Substitutions in a minibinder against a bacterial DUF4259 domain-containing protein

The binder covers a surface of the target where helices meet loops, including the very start of the chain. Acidic side chains lie here among aromatic ones.

The target sequence is: MGAWNYGVFDDDTAYDALTDLKNSLDIIADMERYFDEVIQAEYIGYDEAHYALVSAAVIDSVINSFVYRCDEEDYFEWTSSQKCFDFSPLKQKAVTAIGAILSDNSELRELWEENEELYEAWKEDKLSMQKRLQQ

The starting minibinder, 94 residues long, is: SLARFRARLRRRPGLTPEVRRLLEELAREAEARGVRHLDEHFFDKLARAAADPGDAERAEGMIKRQVKRVADDPVLHRLALELQAALARQRARQ

Modelled complex:
Amino acid sequence: MGAWNYGVFDDDTAYDALTDLKNSLDIIADMERYFDEVIQAEYIGYDEAHYALVSAAVIDSVINSFVYRCDEEDYFEWTSSQKCFDFSPLKQKAVTAIGAILSDNSELRELWEENEELYEAWKEDKLSMQKRLQQ
Amino acid sequence: SLARFRARLRRRPGLTPEVRRLLEELAREAEARGVRHLDEHFFDKLARAAADPGDAERAEGMIKRQVKRVADDPVLHRLALELQAALARQRARQ
Repeated sequence: MGAWNYGVFDDDTAYDALTDLKNSLDIIADMERYFDEVIQAEYIGYDEAHYALVSAAVIDSVINSFVYRCDEEDYFEWTSSQKCFDFSPLKQKAVTAIGAILSDNSELRELWEENEELYEAWKEDKLSMQKRLQQ
Repeated sequence: SLARFRARLRRRPGLTPEVRRLLEELAREAEARGVRHLDEHFFDKLARAAADPGDAERAEGMIKRQVKRVADDPVLHRLALELQAALARQRARQ
């Protein structure tokens, strides 16, 4: 697994997702599609999970001003520029997608489960994001 | 295991010999040290990106992030820096 810590932006695949969101022609539609792919999947792939988690984290950054550790130097400037969009309608799908990623049918969760040291921290980090988005 | 990655790497087209050698060396040293985030999945993604001219920037970003993460290990850090430079040279030849 390409993760160096348990945070959303502590995996190289997260930066693929962030790049795609930054280049999106319709960020609301793309985020919704990323959530739906996870929600509707019989088995959730590693890449799909990261795309959904990054989408949720961006919404959390925009709506809740939550501070993420991110190696992309312009992350806070870019998320601030996204405040012109209303992400509130996506919160329920983000919450649902996070729940699915933490379930038994998720490649990402299975890989994290093998990390006895950090699995609980990873899980609690995602549950905390989910809780913030439920507000 | 990283042994399977190294076997696949030897057969992967689109890499200069320098990049191929450094990927193999970095994988071997990461395995010897038990570096959990430098695993088969990471190296497969890096090698695929490095082999595709359309993904050269992605490959360079991946190794750049790892240079920061392995700074405390002189062997891994040197190999990551060498691989970063080798990827830039490979990109310039395309």

The structures and effects on binding are a prediction model's best guesses, not measurements. Each mutant is made from and compared with the baseline, the best design so far. Substitutions are always in the binder.

Would a mutant with lysine 45 to methionine and arginine 58 to leucine outcompete the starting design? No, it is predicted to lose badly. Lys45, in helix 3, hydrogen-bonds to target Thr13 and forms a salt bridge with target Asp47, while Arg58, in helix 4, pairs with target Asp16. The greasy replacements can make none of these bonds, and no reliable bound arrangement emerges. Either could be responsible.

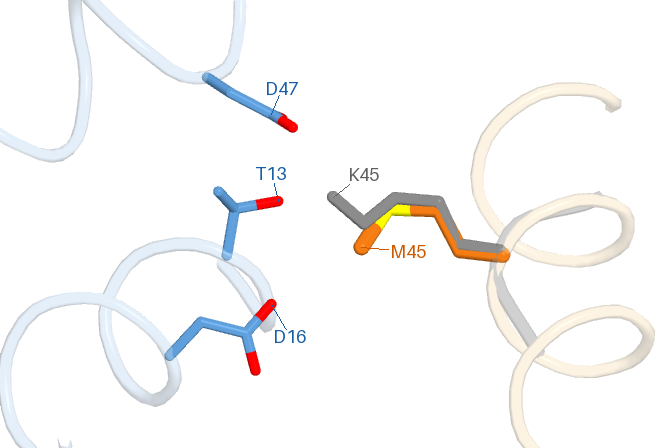
Lysine 45 to methionine is laid onto the earlier pose near target Thr13, Asp16 and Asp47, with the old side chain gray, the new one orange and the target blue. The close-ups each come from a single predicted structure, whose polar contacts are dashed; the discussion ignores those that don't recur across predictions.

Hypothetically, would arginine 36 to serine with arginine 58 to methionine make binding worse or better? Much worse, by prediction. Arg36, in a loop, rests against target Asn115, and Arg58 again gives up its charge beside target Asp16. The model cannot place this mutant with confidence. Both pairs so far remove Arg58, which casts suspicion on that loss without proving it.

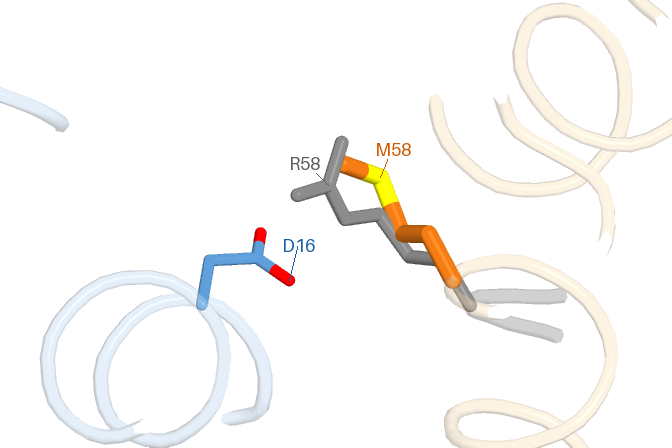
Arginine 58 to methionine is shown with target Asp16.

Can I order methionine 62 to phenylalanine without worrying about losing binding? Yes, predicted binding holds steady. Met62, in helix 4, lies against target Asp12. The ring reaches target Asp16 as well, and Arg58 gains a salt bridge to target Asp20, but a nonpolar ring presumably has little to offer carboxylates. The baseline keeps methionine.

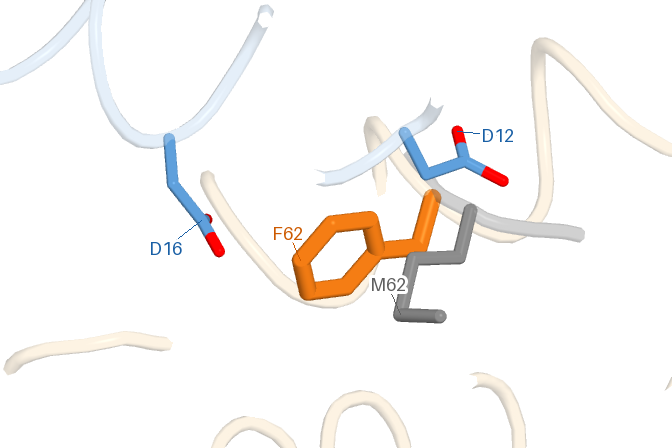
Methionine 62 to phenylalanine is shown with target Asp12 and Asp16.

How does histidine 41 to arginine rate as a modification? Highly beneficial, the model suggests. His41, in helix 3, packs against target Tyr46. Arginine keeps that contact and adds a salt bridge to target Glu107, probably thanks to its longer reach and dependable positive charge. Binder Arg36 also gains a hydrogen bond to target Asn115, while Met62 leaves target Asp12. This mutant becomes the baseline.

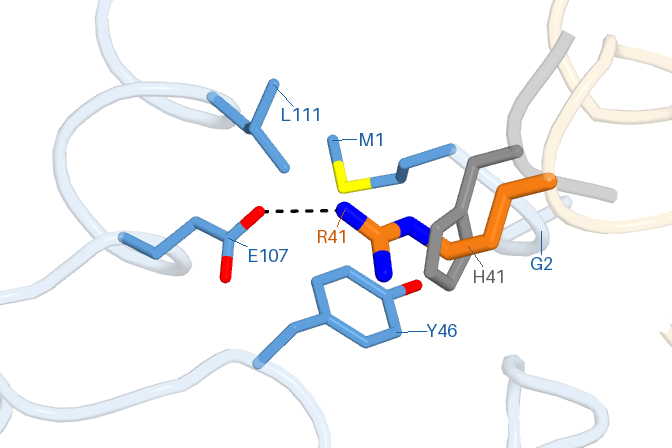
Histidine 41 to arginine is shown with target Tyr46, Glu107 and Leu111.

Does arginine 69 to phenylalanine reduce affinity? Yes, it sharply reduces predicted affinity. Binder Arg69, in helix 4, lies against target Trp4 and pairs with target Asp71. Phenylalanine still meets the tryptophan but cannot bond to the aspartate, and Arg36 loses its hydrogen bond to target Asn115. Packing alone seems insufficient here, so arginine stays.

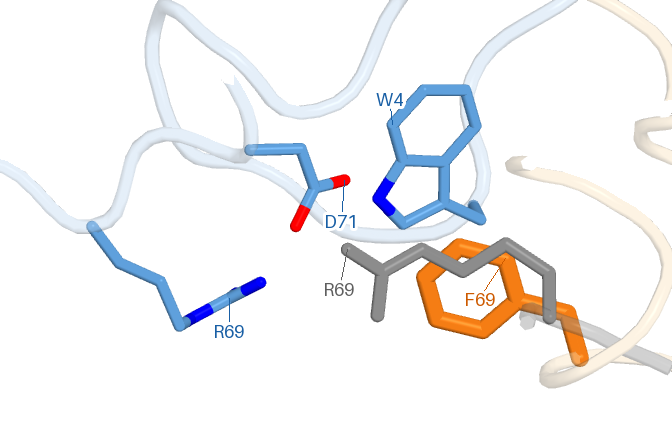
Arginine 69 to phenylalanine is shown with target Trp4, Arg69 and Asp71.

Would the lysine 45 to leucine mutant outcompete the baseline? No, it would plausibly lose by a wide margin. Lysine's bonds to target Thr13 and Asp47 vanish, leaving leucine only grazing the threonine, and Arg41 loses its salt bridge to target Glu107. With nothing else substituted, this suggests that position 45 needs its long, charged side chain.

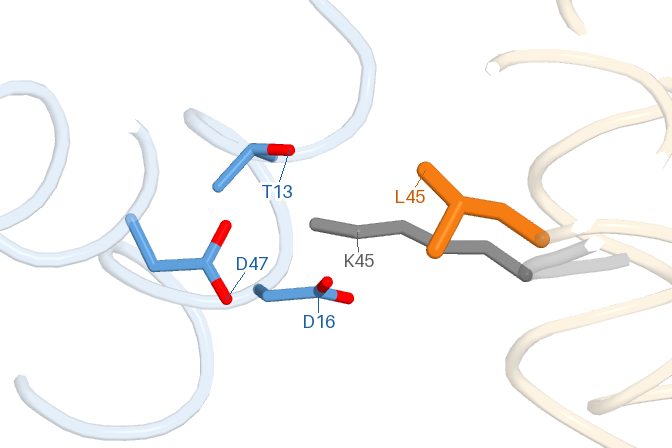
Lysine 45 to leucine is shown with target Thr13, Asp16 and Asp47.

Hypothetically, would arginine 65 to lysine weaken binding or strengthen it? The prediction is that it weakens it greatly. Arg65, in helix 4, forms a salt bridge with target Asp12 and packs against target Tyr15 and Asp71. Lysine keeps the charge, yet yields no trustworthy model of the complex. Arginine's extra length and flat, hydrogen-bonding tip may be what this spot requires.

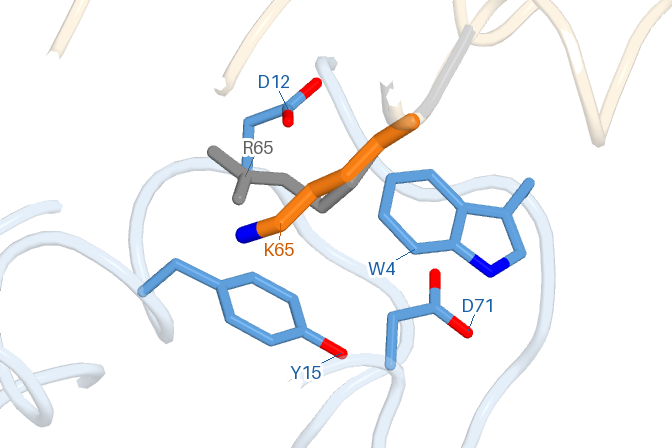
Arginine 65 to lysine is laid onto the earlier pose near target Trp4, Asp12, Tyr15 and Asp71.

Can I safely order arginine 65 to leucine together with arginine 69 to tyrosine? No, predicted binding drops steeply. The substitutions remove the charges that pair with target Asp12 and Asp71, and the binder finds no convincing position. Since even lysine fares poorly at 65, leucine could be enough to explain this, and tyrosine cannot be judged separately.

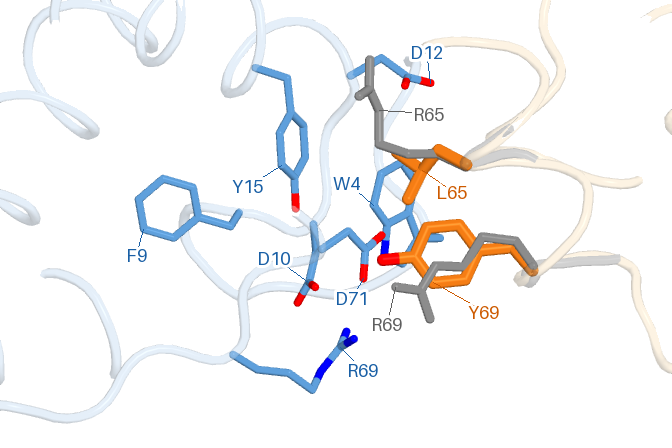
Arginine 65 to leucine and arginine 69 to tyrosine are laid onto the earlier pose near target Trp4, Asp12, Tyr15 and Asp71.

How does lysine 45 to aspartate rate? Very harmful to binding, in the model. A short, negative side chain replaces the one that bonds to target Thr13 and Asp47, and the bound geometry becomes uncertain. Repulsion from that aspartate is plausible, though the leucine mutant suggests that losing lysine is costly enough.

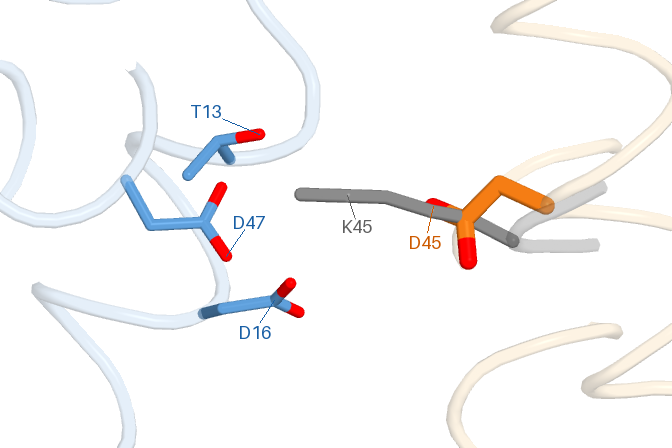
Lysine 45 to aspartate is shown with target Thr13, Asp16 and Asp47.

Does arginine 36 to tyrosine reduce affinity? Yes, predicted affinity falls. The loop arginine's hydrogen bond to target Asn115 gives way to glancing contact with target Met1, Ala3 and Trp4, and neighboring His37 comes off target Ala3. Lys45 gains a salt bridge to target Asp16, apparently too little to compensate. The baseline stands.

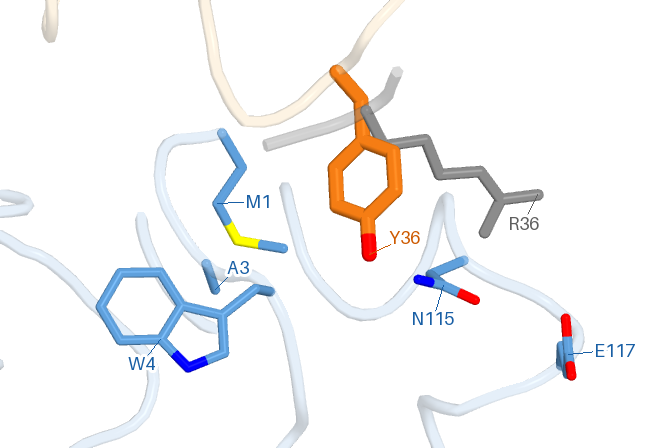
Arginine 36 to tyrosine is shown with target Met1, Ala3, Trp4 and Asn115.

Would the arginine 69 to histidine mutant outcompete the baseline? Yes, plausibly it would. Histidine gives up the salt bridge to target Asp71 but hydrogen-bonds to both that residue and target Trp4, while still packing against the tryptophan. Set beside phenylalanine, this suggests that a ring suits the site if it can also make polar bonds. His69 is carried forward.

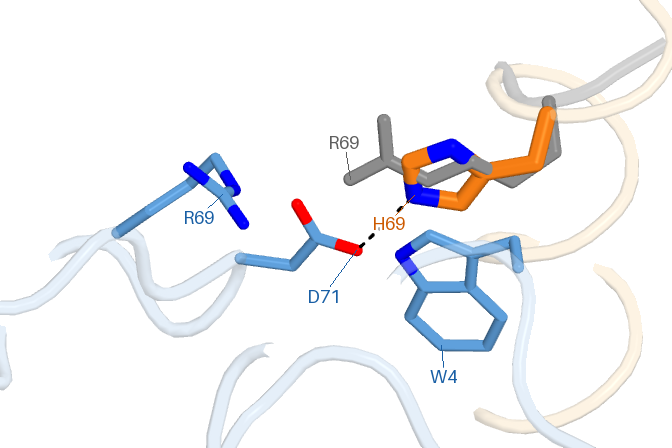
Arginine 69 to histidine is shown with target Trp4, Arg69 and Asp71.

Hypothetically, would proline 13 to glycine make binding worse or better? Neither, by prediction. Both residues sit in a binder loop without lasting contact with the target, so glycine's extra flexibility presumably matters little. The baseline keeps proline.

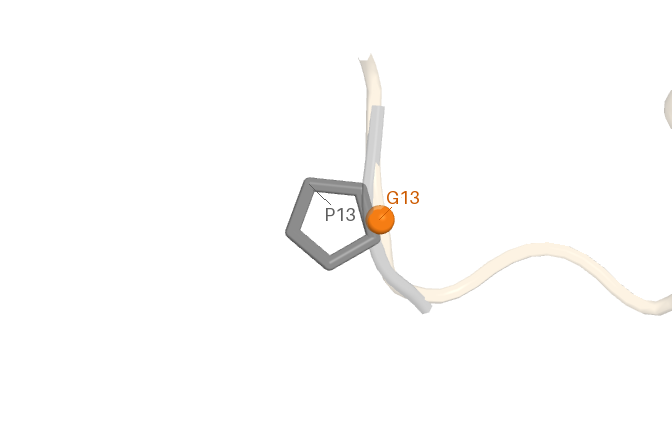
Proline 13 to glycine is shown, with no target residue near enough to draw.

Can I order proline 13 to glycine along with glutamine 66 to alanine without risking binding? Yes, binding is expected to improve. Gly13 remains clear of the target. Gln66, in helix 4, hydrogen-bonds to target Asp12, whereas alanine makes no steady contact, and Met62 settles back against that aspartate. Glycine alone is neutral, which points to alanine, perhaps because it eases crowding, though the contacts do not really explain the gain. Both substitutions enter the baseline.

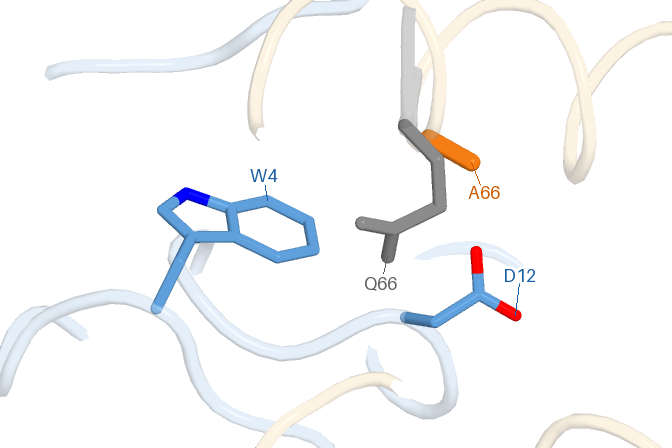
Glutamine 66 to alanine is shown with target Trp4 and Asp12.

How does arginine 41 to lysine with arginine 58 to histidine rate? Strongly harmful, according to the model. Lys41 stays against target Tyr46 but pairs with target Asp47 instead of Glu107. His58 offers target Asp16 a hydrogen bond in place of a salt bridge. Shorter reach or lost charge could each be to blame, and both arginines stay.

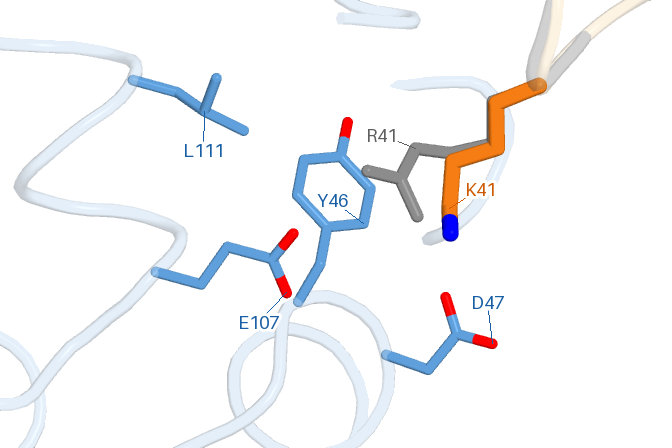
Arginine 41 to lysine is shown with target Tyr46, Asp47, Glu107 and Leu111.

Does arginine 12 to glutamine with methionine 62 to arginine reduce affinity? No, it raises predicted affinity. Binder position 12, in a loop, has no steady target contact either way. Arg62 keeps methionine's packing against target Asp12 and adds salt bridges to target Asp12 and Asp16. Arg58 gains a hydrogen bond to the backbone of target Asp16, contact with target Thr19 and a salt bridge to target Asp20, while Lys45 loses its hydrogen bond to target Thr13. Positive charge among these aspartates is a plausible explanation, but neither substitution is tested alone. Both are carried forward.

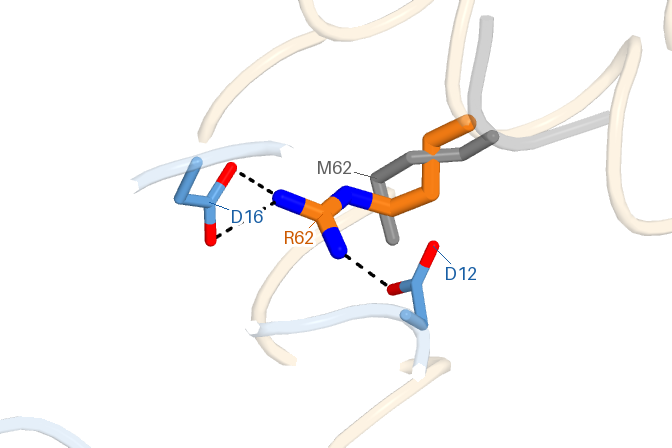
Methionine 62 to arginine is shown with target Asp12 and Asp16.

Would the phenylalanine 42 to arginine mutant outcompete the baseline? Plausibly not; they look evenly matched. Phe42, in helix 3, lies against target Asp12. Arginine touches target Trp4 too but forms no salt bridge. Meanwhile His37 leaves target Gly2, Arg58 loses its backbone hydrogen bond and Arg62 stops packing against target Asp12. Gains and losses may cancel, and phenylalanine stays.

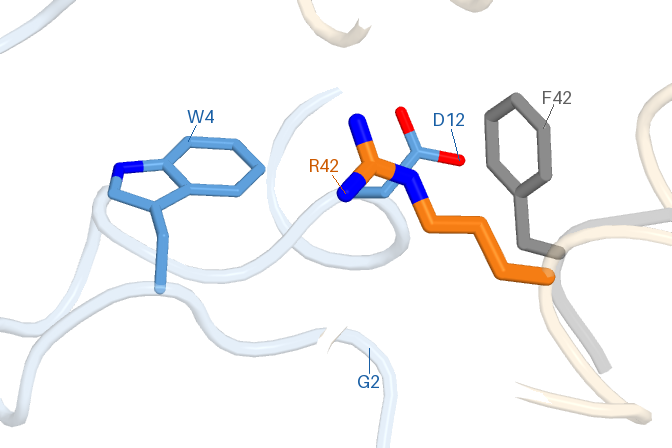
Phenylalanine 42 to arginine is shown with target Gly2, Trp4 and Asp12.

Hypothetically, would arginine 41 to glutamate make binding worse or better? Far worse, the model predicts. Glutamate still lies against target Tyr46, but it forfeits the salt bridge to target Glu107 and brings negative charge close to target Asp47, where repulsion is likely. Lys45 regains its hydrogen bond to target Thr13 but stops pairing with target Asp16, and Arg62 loses its salt bridge to target Asp12. Arginine stays.

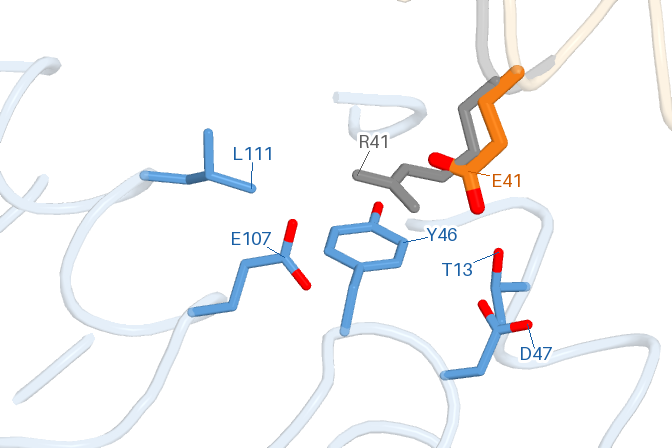
Arginine 41 to glutamate is shown with target Tyr46, Asp47 and Glu107.

The best design overall carries Gln12, Gly13, Arg41, Arg62, Ala66 and His69. It is predicted to bind far better than the start, with a confidently modelled interface.

Its sequence is: SLARFRARLRRQGGLTPEVRRLLEELAREAEARGVRHLDERFFDKLARAAADPGDAERAEGRIKRAVKHVADDPVLHRLALELQAALARQRARQ

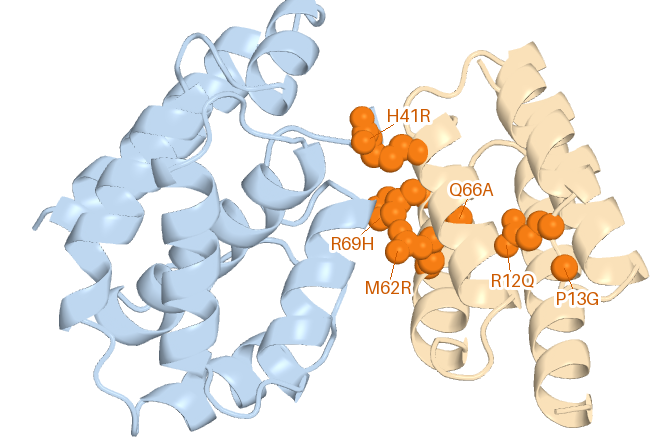
The final complex shows the target in pale blue and the binder in pale orange, with side chains that differ from the start as orange spheres.

For this target, the predictions favor long, positive side chains on helices 3 and 4. Arg41 spans target Tyr46 and Glu107, Lys45 pairs with target Asp16 and Asp47, and Arg65 meets target Asp12 and Tyr15. Arg58 and Arg62 serve the run of target Asp12, Asp16 and Asp20, though the evidence for those arginines comes from paired substitutions. Position 69 does best with a polar ring that meets target Trp4 and Asp71, and 66 with alanine rather than glutamine. Binder His37 and Asp39 hold the start of the target chain and Lys68 pairs with target Asp71, but none is varied here.

The predictions argue against acids at binder positions 41 and 45, purely nonpolar side chains at 45 and 69, tyrosine at 36 and lysine at 65. Positive charge appears to help where it makes a well-placed salt bridge, and simply adding more, as at 42, brings no predicted gain.